Antibody Fv variants against CutA

The starting design is an antibody Fv that sits on the divalent-cation tolerance protein CutA using loops from both VH and VL. All complexes here are models, and the binding outcomes are predicted from them rather than measured.

Target sequence: MAKKPIIIMVMCASRKEARRIADRLLIKRLVACANIVSGVESKFWWEGKIDSASETLLMMKTVKANFKKVEAAVLSLHSYEIPEIIAAPITAGSKSYFSWIEKSVRA

Starting design: VH: QITLKESGPTLVKPTQTLTLTCTVSGFSLSWYGINWIRQPPGKALEWLGVIHIIDEKYYNAAFMSRLTITKDNSKNQVVLTMNNMDPVDTATYYCARPDKPMHKRYLGYWGQGTLVTVSS VL: DIQMTQSPSSLSASVGDRVTITCKASQDEQVPVAWYQQKPGKAPKLLIYDDDNRATGVPDRFSGSGYGTDFTFTISSLQPEDIATYFCQQYYNYRATFGQGTKLEIK

The two are predicted to dock like this:
């Protein structure tokens, strides 16, 4: 269903960046809520080596129908040319919480 | 050592096509986008456009009808082409890259600039 | 496109003075600004990024602040070597926009 709840995760360069993206998406009603987790140690393959960085995780809840709009807004705001923007379905949760997500966003 | 160098200086006549090459050293175009900026004598900086690491291009709306940016990663070159030049396009032209890899903001490294003169 | 309006367009001050330059964005996209210094005949030099972070090697007399559409650049105690033109810059939706510049002179 177009209203299926999803989590969208975005890795940000800083807490300041994550807050700016979250605020913009909330104001536009594209996401219902955002969780911001600073101090994320990212490890990844880079130029044939394992490298690391300190990043901020932005985790948001919305409906599947909003993914493309969220993606477009993140791409326009994000400091990275190729930001990590991924989604997963929320396969289980309380009925009242899912209803709140639907009512909080505009699909 | 990180360097960017614009070709030129260049004299063109009105209506001709400008071609500028930015040659880079000390970094890879696979990890940094290249921006073009110009500055008419005594005037403000004008952003012209950018080519990103994945070859996406974005242009200032005022110039997009006559502006093309291309690159060749193996030659460490980014090329600006601007059609139908006019005397008002006389300016110093810069190429610049972001401060950090895979970032698109905050131009930390600039070429020294090249003068482009458009006159009869 | 976002327009960046700088003020003042020119400024005369004495050595030791506190200098303030402002930029206003035409739209509130919640995007930070950078500040550049340009000396005659030279390319611009990045001084402040992400509103308030000094670039490497930039003296602490240079600072920035702002949010929304209103941004401020400050030199706390003007030095003779600070004679230059200063530009603000915002980057939104894959496009950069510069302010028109502020010429700073010593009285």
């Amino acid at each position: 269903m177009a209203k299926k709840p999803i989590i969208i995760m975005v890795m940000c360069a800083s807490r300041k960046e994550a807050r700016r993206i979250a605020d913009r998406l909330l104001i536009k009603r594209l996401v219902a809520c955002a969780n911001i987790v600073s101090g994320v140690e990212s490890k990844f393959w880079w130029e044939g080596k394992i490298d690391s960085a300190s990043e901020t995780l932005l985790m948001m809840k919305t409906v599947k129908a909003n993914f493309k709009k969220v993606e477009a807004a993140v791409l326009s705001l994000h400091s990275y040319e190729i930001p990590e923007i991924i989604a997963a379905p929320i396969t289980a949760g309380s009925k009242s919480y899912f209803s709140w997500i639907e009512k909080s966003v505009r699909a | 050592q990180i360097t960017l160098k614009e070709s030129g200086p260049t004299l063109v006549k009105p209506t001709q096509t400008l071609t500028l090459t930015c040659t880079v050293s000390g970094f890879s175009l696979s990890w940094y986008g290249i921006n073009w900026i110009r500055q008419p004598p005594g005037k403000a900086l004008e952003w012209l456009g950018v080519i990103h690491i994945i070859d996406e291009k974005y242009y200032n709306a005022a110039f997009m009808s006559r502006l093309t940016i291309t690159k060749d990663n193996s030659k460490n070159q980014v090329v600006l082409t601007m059609n139908n030049m006019d005397p008002v396009d006389t300016a110093t032209y810069y190429c610049a890259r972001p401060d950090k890899p895979m970032h698109k903001r905050y131009l930390g490294y600039w070429g020294q600039g090249t003068l482009v003169t458009v006159s009869s | 496109d976002i327009q960046m309006t700088q003020s003042p367009s020119s400024l005369s001050a004495s050595v030791g003075d506190r200098v303030t330059i402002t930029c206003k964005a035409s739209q509130d996209e919640q995007v930070p600004v950078a500040w550049y210094q340009q000396k005659p005949g030279k390319a611009p030099k990045l001084l402040i990024y992400d509103d308030d972070n000094r670039a490497t090697g930039v003296p602490d007399r240079f600072s920035g602040s702002g949010y929304g559409t209103d941004f401020t650049f400050t030199i706390s105690s003007l030095q003779p070597e600070d004679i230059a033109t200063y530009f603000c810059q915002q980057y939104y939706n894959y496009r950069a926009t510069f302010g028109q510049g502020t010429k700073l002179e010593i009285k």

Numbering runs sequentially along each chain, not by an antibody scheme. VH covers target Trp46, Glu47 and the loop from Ser79 to Ile82, with VH Met102 and Lys104 in CDR-H3 hydrogen bonding to that loop backbone to backbone. VL faces a helical surface, where acidic residues in CDR-L1 and CDR-L2 pair with target Lys16, Arg20 and Arg24, and CDR-L3 rests against target Leu75 to Leu77. Each candidate is built on the best design so far and compared with it.

1. VL Pro32 to Asn ranks about level with the starting design. The CDR-L1 proline lies against target Arg20, which the asparagine hardly reaches. That arginine gains a hydrogen bond to the VL Val31 backbone but loses its salt bridge to VL Asp50, and VL Asn93 no longer packs against target Ser76. These changes may offset each other, and the proline stays.

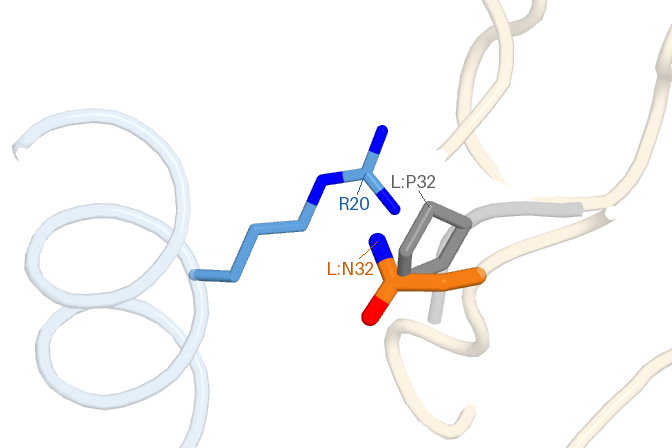
VL Pro32 to Asn beside target Arg20, with the old side chain in gray, the new one in orange and the target in blue. Here and below, any dashes link polar atoms that lie close in one sampled model; the text counts only contacts that most of the models share.

2. VL Pro32 to Tyr with VL Tyr94 to Met leaves predicted affinity essentially unchanged. VL Tyr32 keeps the contact with target Arg20 and extends to target Leu77, hydrogen bonding to its backbone, while VL Met94 takes over the packing against target Leu75. Other polar contacts form nearby, but VL Asp50 again loses its bridge to target Arg20. The added contacts bring no net benefit, and neither mutation is kept.

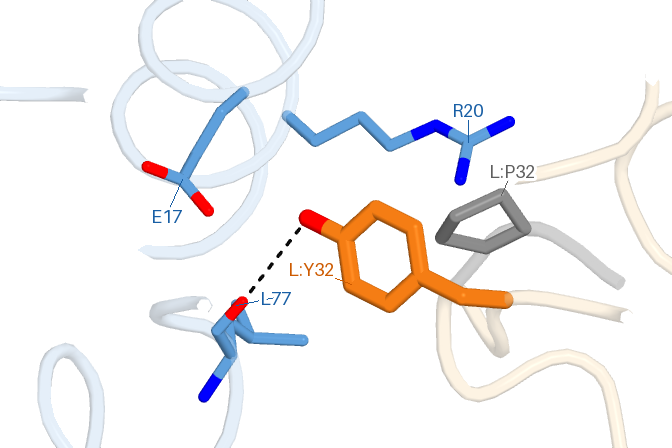
VL Pro32 to Tyr with target Glu17, Arg20 and Leu77.

3. VH Gly33 to Lys with VL Pro32 to Glu scores far below the starting design. The glycine's backbone had hydrogen bonded to target Glu81, and the proline had met target Arg20. The candidate cannot be placed reliably on the target, so its contacts are unknown. A lysine may crowd the close approach that glycine allows, but either mutation could be responsible, and both are dropped.

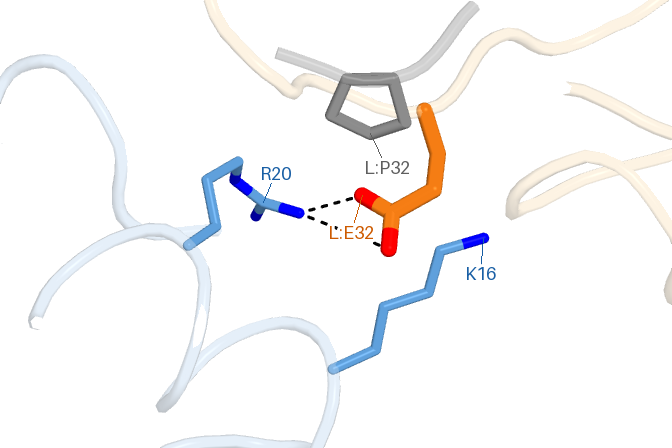
VL Pro32 to Glu near target Lys16 and Arg20.

4. With VH Gly33 to Tyr and VH His52 to Arg, predicted affinity decreases. Both original residues meet target Glu81, the glycine through its backbone and the histidine by packing. Arginine might seem a natural partner for glutamate, but the model gives no dependable pose in which to check this. The space around target Glu81 may be too tight for the added bulk. The starting design stands.

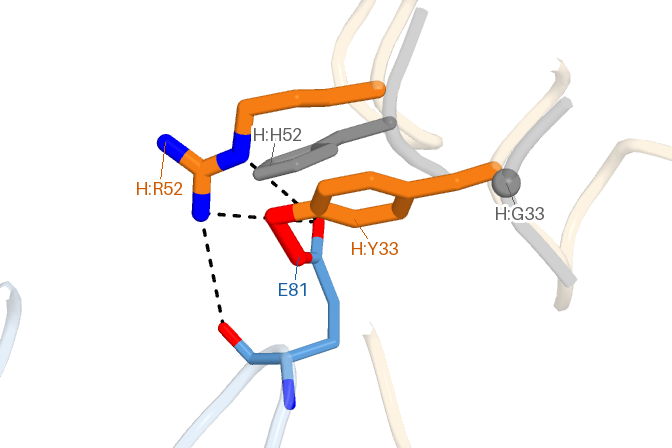
VH Gly33 to Tyr and VH His52 to Arg around target Glu81.

5. VL Asp52 to Glu makes little difference to the ranking. The longer acid in CDR-L2 preserves the salt bridge to target Lys16. VL Asp51 also picks up that lysine, while VL Asp50 loses its bridge to target Arg20. Either acid appears able to serve the flexible lysine, and the aspartate is retained.

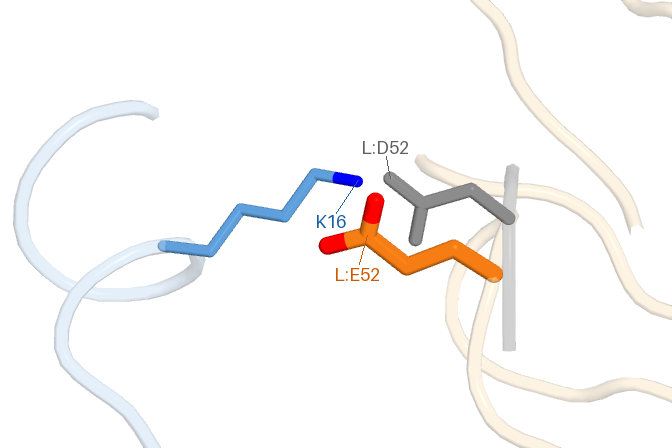
VL Asp52 to Glu next to target Lys16.

6. VL Asp50 to Tyr ranks worse than the starting design and is set aside. The aspartate had offered a backbone hydrogen bond to target Lys16 and a salt bridge to target Arg20; the tyrosine's placement is too uncertain to describe. Earlier candidates lose that bridge without penalty, so the likelier cost is a bulky ring, or less negative charge facing this basic patch.

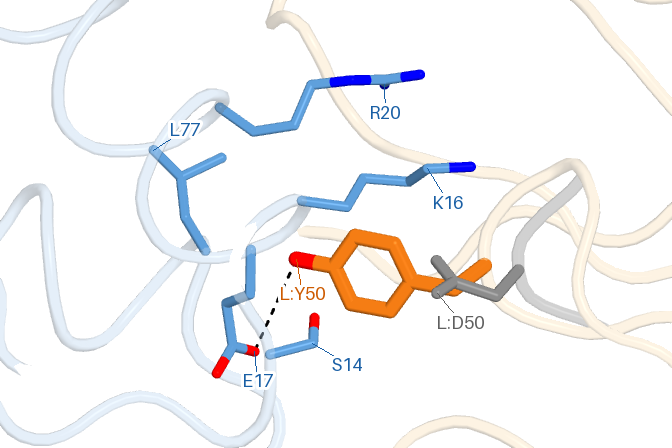
VL Asp50 to Tyr among target Ser14, Lys16, Glu17, Arg20 and Leu77.

7. VH Met102 to Arg increases predicted affinity. The CDR-H3 methionine had packed against target Trp46 and Ile82. Arginine keeps the tryptophan contact and the backbone bond to target Glu81, exchanges Ile82 for target Phe44, and forms a salt bridge with target Asp51. It probably suits this site because its long chain can lie along aromatic rings while its charged tip reaches an acid. This becomes the best design so far.

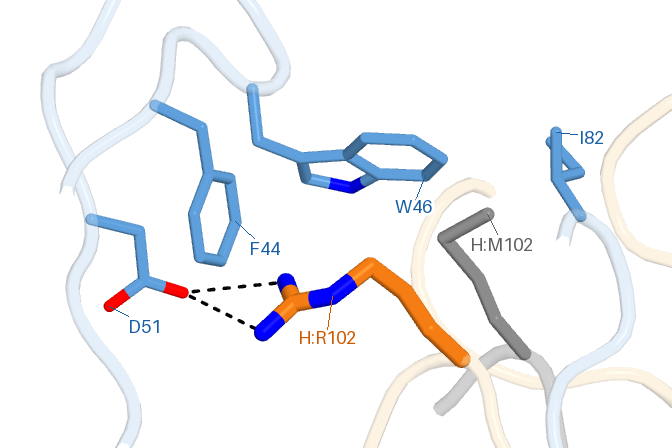
VH Met102 to Arg with target Phe44, Trp46, Asp51 and Ile82.

8. VL Glu29 to Tyr scores about the same as the best design so far. The salt bridge to target Arg24 gives way to a hydrogen bond from the tyrosine's backbone. In VH, His52 gains a hydrogen bond to target Glu81 as Ile53 loses one, and Arg105 bonds to the backbone of target Leu77. The charge at VL position 29 seems dispensable, though the mutation is not taken forward.

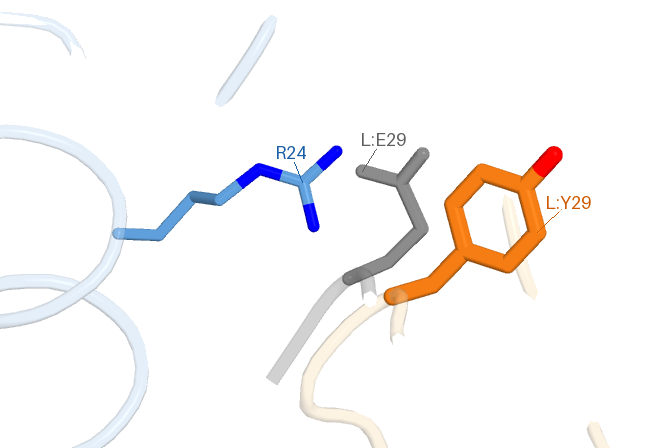
VL Glu29 to Tyr beside target Arg24.

9. VL Pro32 to Asp scores below the best design so far. In place of the proline's packing against target Arg20, the aspartate makes salt bridges to target Lys16 and Arg20, and VH Tyr32 gains contact with target Glu47. However, VL Asp52 loses its bridge to the lysine, and VH Ile54 comes away from target Ile82. The new acid may simply compete for partners that CDR-L2 already engages. Proline remains.

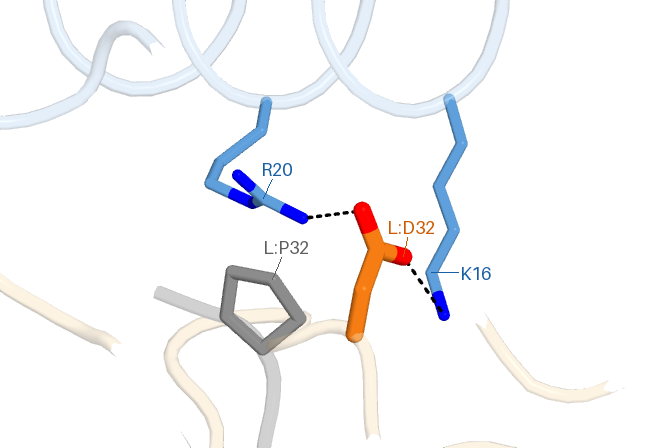
VL Pro32 to Asp with target Lys16 and Arg20.

10. VL Gln30 to Asn with VL Asn53 to Asp ranks better. Both original residues only graze the target. VL Asn30 now hydrogen bonds to the backbone of target Arg20 and lies against target Arg24, and VL Asp53 forms a salt bridge with target Lys16, although VH Ile53 loses its packing with target Ile82. Putting marginal positions to use on the basic helix plausibly explains the gain, but their shares cannot be separated. Both are carried forward.

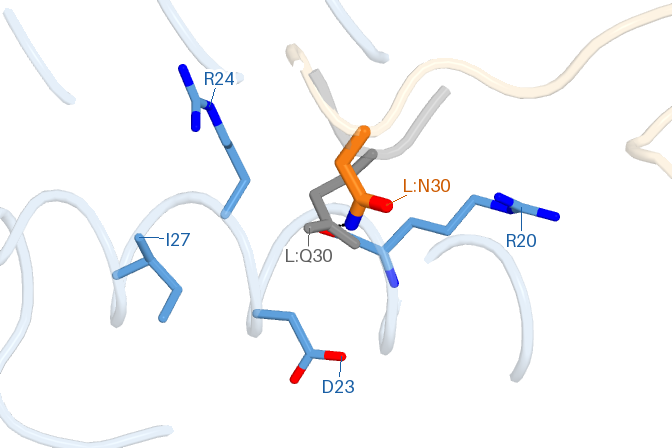
VL Gln30 to Asn with target Arg20, Asp23, Arg24 and Ile27.

11. Changing VH Arg102 to Gln decreases predicted affinity. Glutamine still touches target Trp46 and keeps the backbone bond to target Glu81, but lacks the contact with target Phe44 and the salt bridge to target Asp51. Nearby, VH Ser30 and Trp31 also shed contacts. This supports the idea that the site rewards reach and positive charge, which methionine also cannot supply together. Arginine stays.

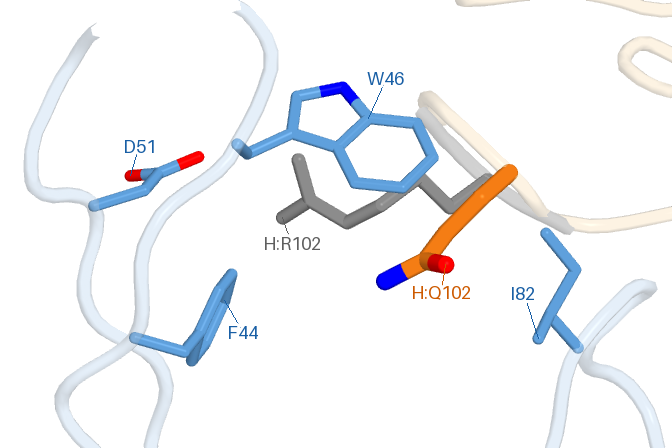
VH Arg102 to Gln with target Phe44, Trp46, Asp51 and Ile82.

12. VH Trp31 to Ser with VL Tyr91 to Leu scores above the best design so far. The CDR-H1 tryptophan had leaned on target Trp46, Glu47 and Asp51, whereas serine hydrogen bonds to Trp46 and Glu47. VL position 91 only brushes target Ser76 before and after. VH Ile53 regains target Ile82, while VH Ser30 loses its backbone bond to target Trp46 and VH Arg105 its bridge to target Glu17. A small polar residue may fit this edge better, though the leucine could help indirectly. Both mutations are adopted.

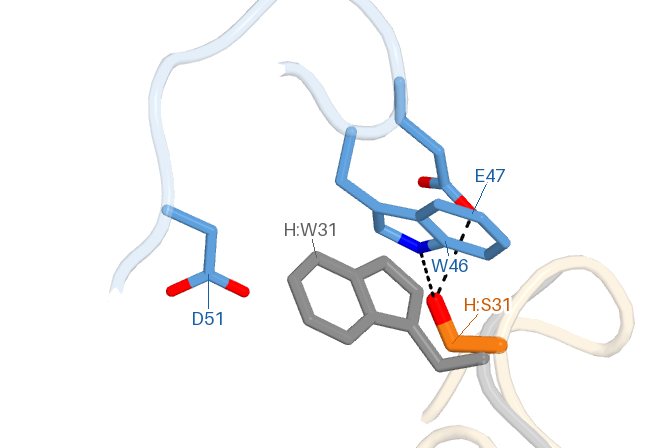
VH Trp31 to Ser beside target Trp46, Glu47 and Asp51.

13. VH His103 to Phe with VH Lys104 to Gln leaves the ranking about where it is. Phenylalanine extends the histidine's packing from target Tyr80 to Ala13 and Ser79. Glutamine keeps the bonds to the backbone of target His78 and Ser79, trades one to Leu75 for one to Tyr80, and loses the packing against Glu81. The mutations may each be neutral or may cancel, and neither is kept.

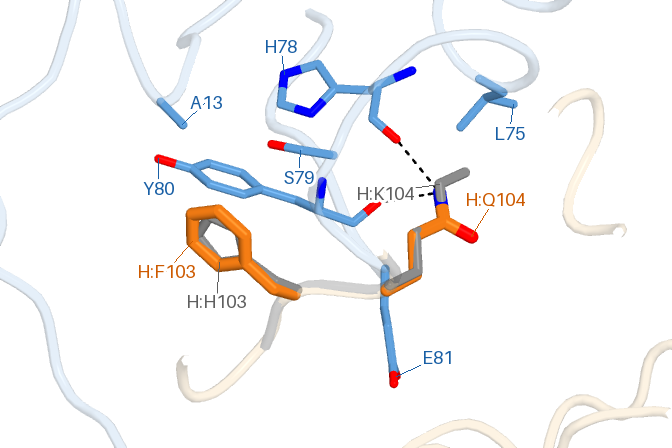
VH His103 to Phe and VH Lys104 to Gln with target Ala13, Leu75 and His78 to Glu81.

14. VL Pro32 to Asp with VL Asp50 to Tyr ranks worse than the best design so far. VL Asp50 had bridged target Lys16 and Arg20, while the tyrosine instead hydrogen bonds to target Ser79. VL Asp32 rests against the arginine as proline did, with no salt bridge. Moving the acid to CDR-L1 apparently does not replace it in CDR-L2. Each mutation also ranks worse alone in earlier designs, and the pair is discarded.

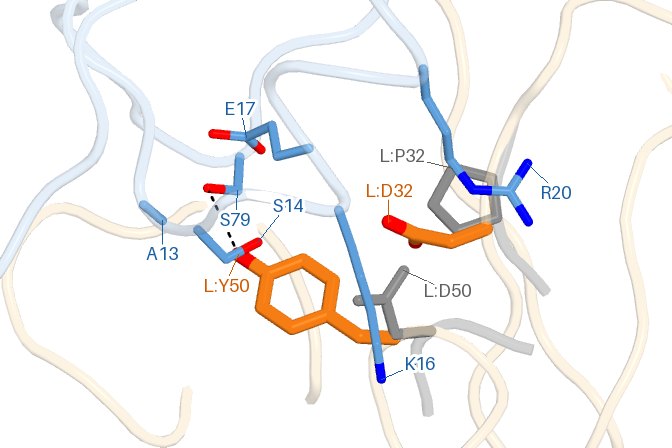
VL Pro32 to Asp and VL Asp50 to Tyr with target Ala13, Ser14, Lys16, Glu17, Arg20 and Ser79.

15. With VL Asp53 to Glu, predicted affinity holds roughly steady. Both acids form the salt bridge to target Lys16. As at VL position 52, side-chain length seems to matter little when the charge is preserved, and the aspartate stays.

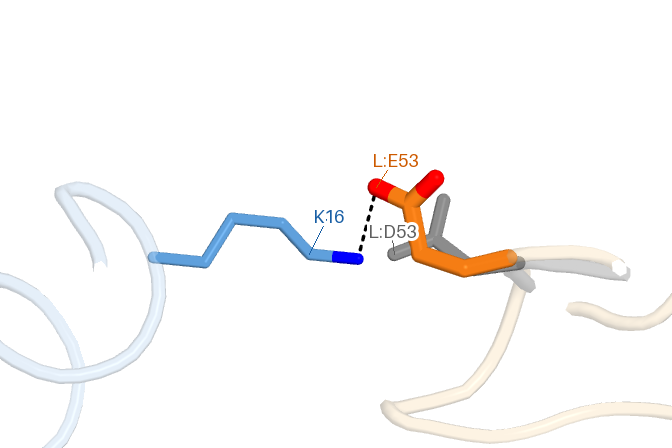
VL Asp53 to Glu next to target Lys16.

The best design overall is candidate 12, which ranks far better than the start and has a confidently modeled interface. It carries VH Trp31 to Ser, VH Met102 to Arg, VL Gln30 to Asn, VL Asn53 to Asp and VL Tyr91 to Leu.

Final design: VH: QITLKESGPTLVKPTQTLTLTCTVSGFSLSSYGINWIRQPPGKALEWLGVIHIIDEKYYNAAFMSRLTITKDNSKNQVVLTMNNMDPVDTATYYCARPDKPRHKRYLGYWGQGTLVTVSS VL: DIQMTQSPSSLSASVGDRVTITCKASQDENVPVAWYQQKPGKAPKLLIYDDDDRATGVPDRFSGSGYGTDFTFTISSLQPEDIATYFCQQLYNYRATFGQGTKLEIK

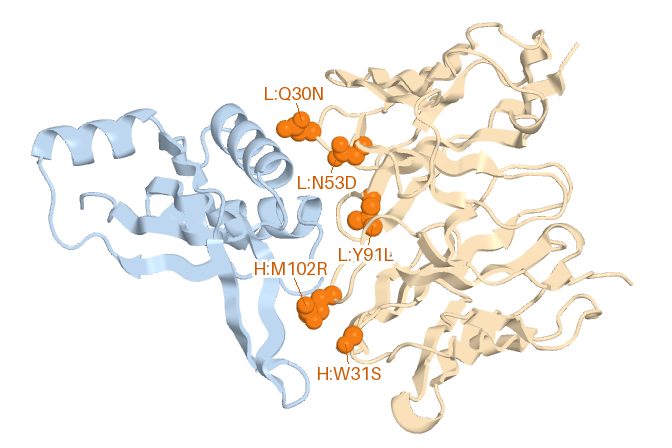
The whole final complex, with the target in pale blue, the binder in pale orange and the side chains that differ from the start as orange spheres.

Against CutA, the predictions favor a CDR-H3 that pairs its backbone with target Ser79 and Glu81 and presents a long, positive side chain at VH position 102, where arginine spans target Phe44, Trp46 and Asp51. They also favor acids at VL positions 50 to 53 facing target Lys16 and Arg20, with either aspartate or glutamate at 52 or 53. Compact hydrogen-bonding residues at VH 31 and VL 30 belong to the preferred design, though each is tested only alongside another mutation. CDR-L3 completes the interface at target Ser76 and Leu77.

The predictions disfavor tyrosine at VL 50, an extra acid at VL 32, and neutral methionine or glutamine in place of VH Arg102. With less certainty, since the mutations come in pairs and the poses are unreliable, they also disfavor bulkier residues at VH Gly33 and His52 beside target Glu81.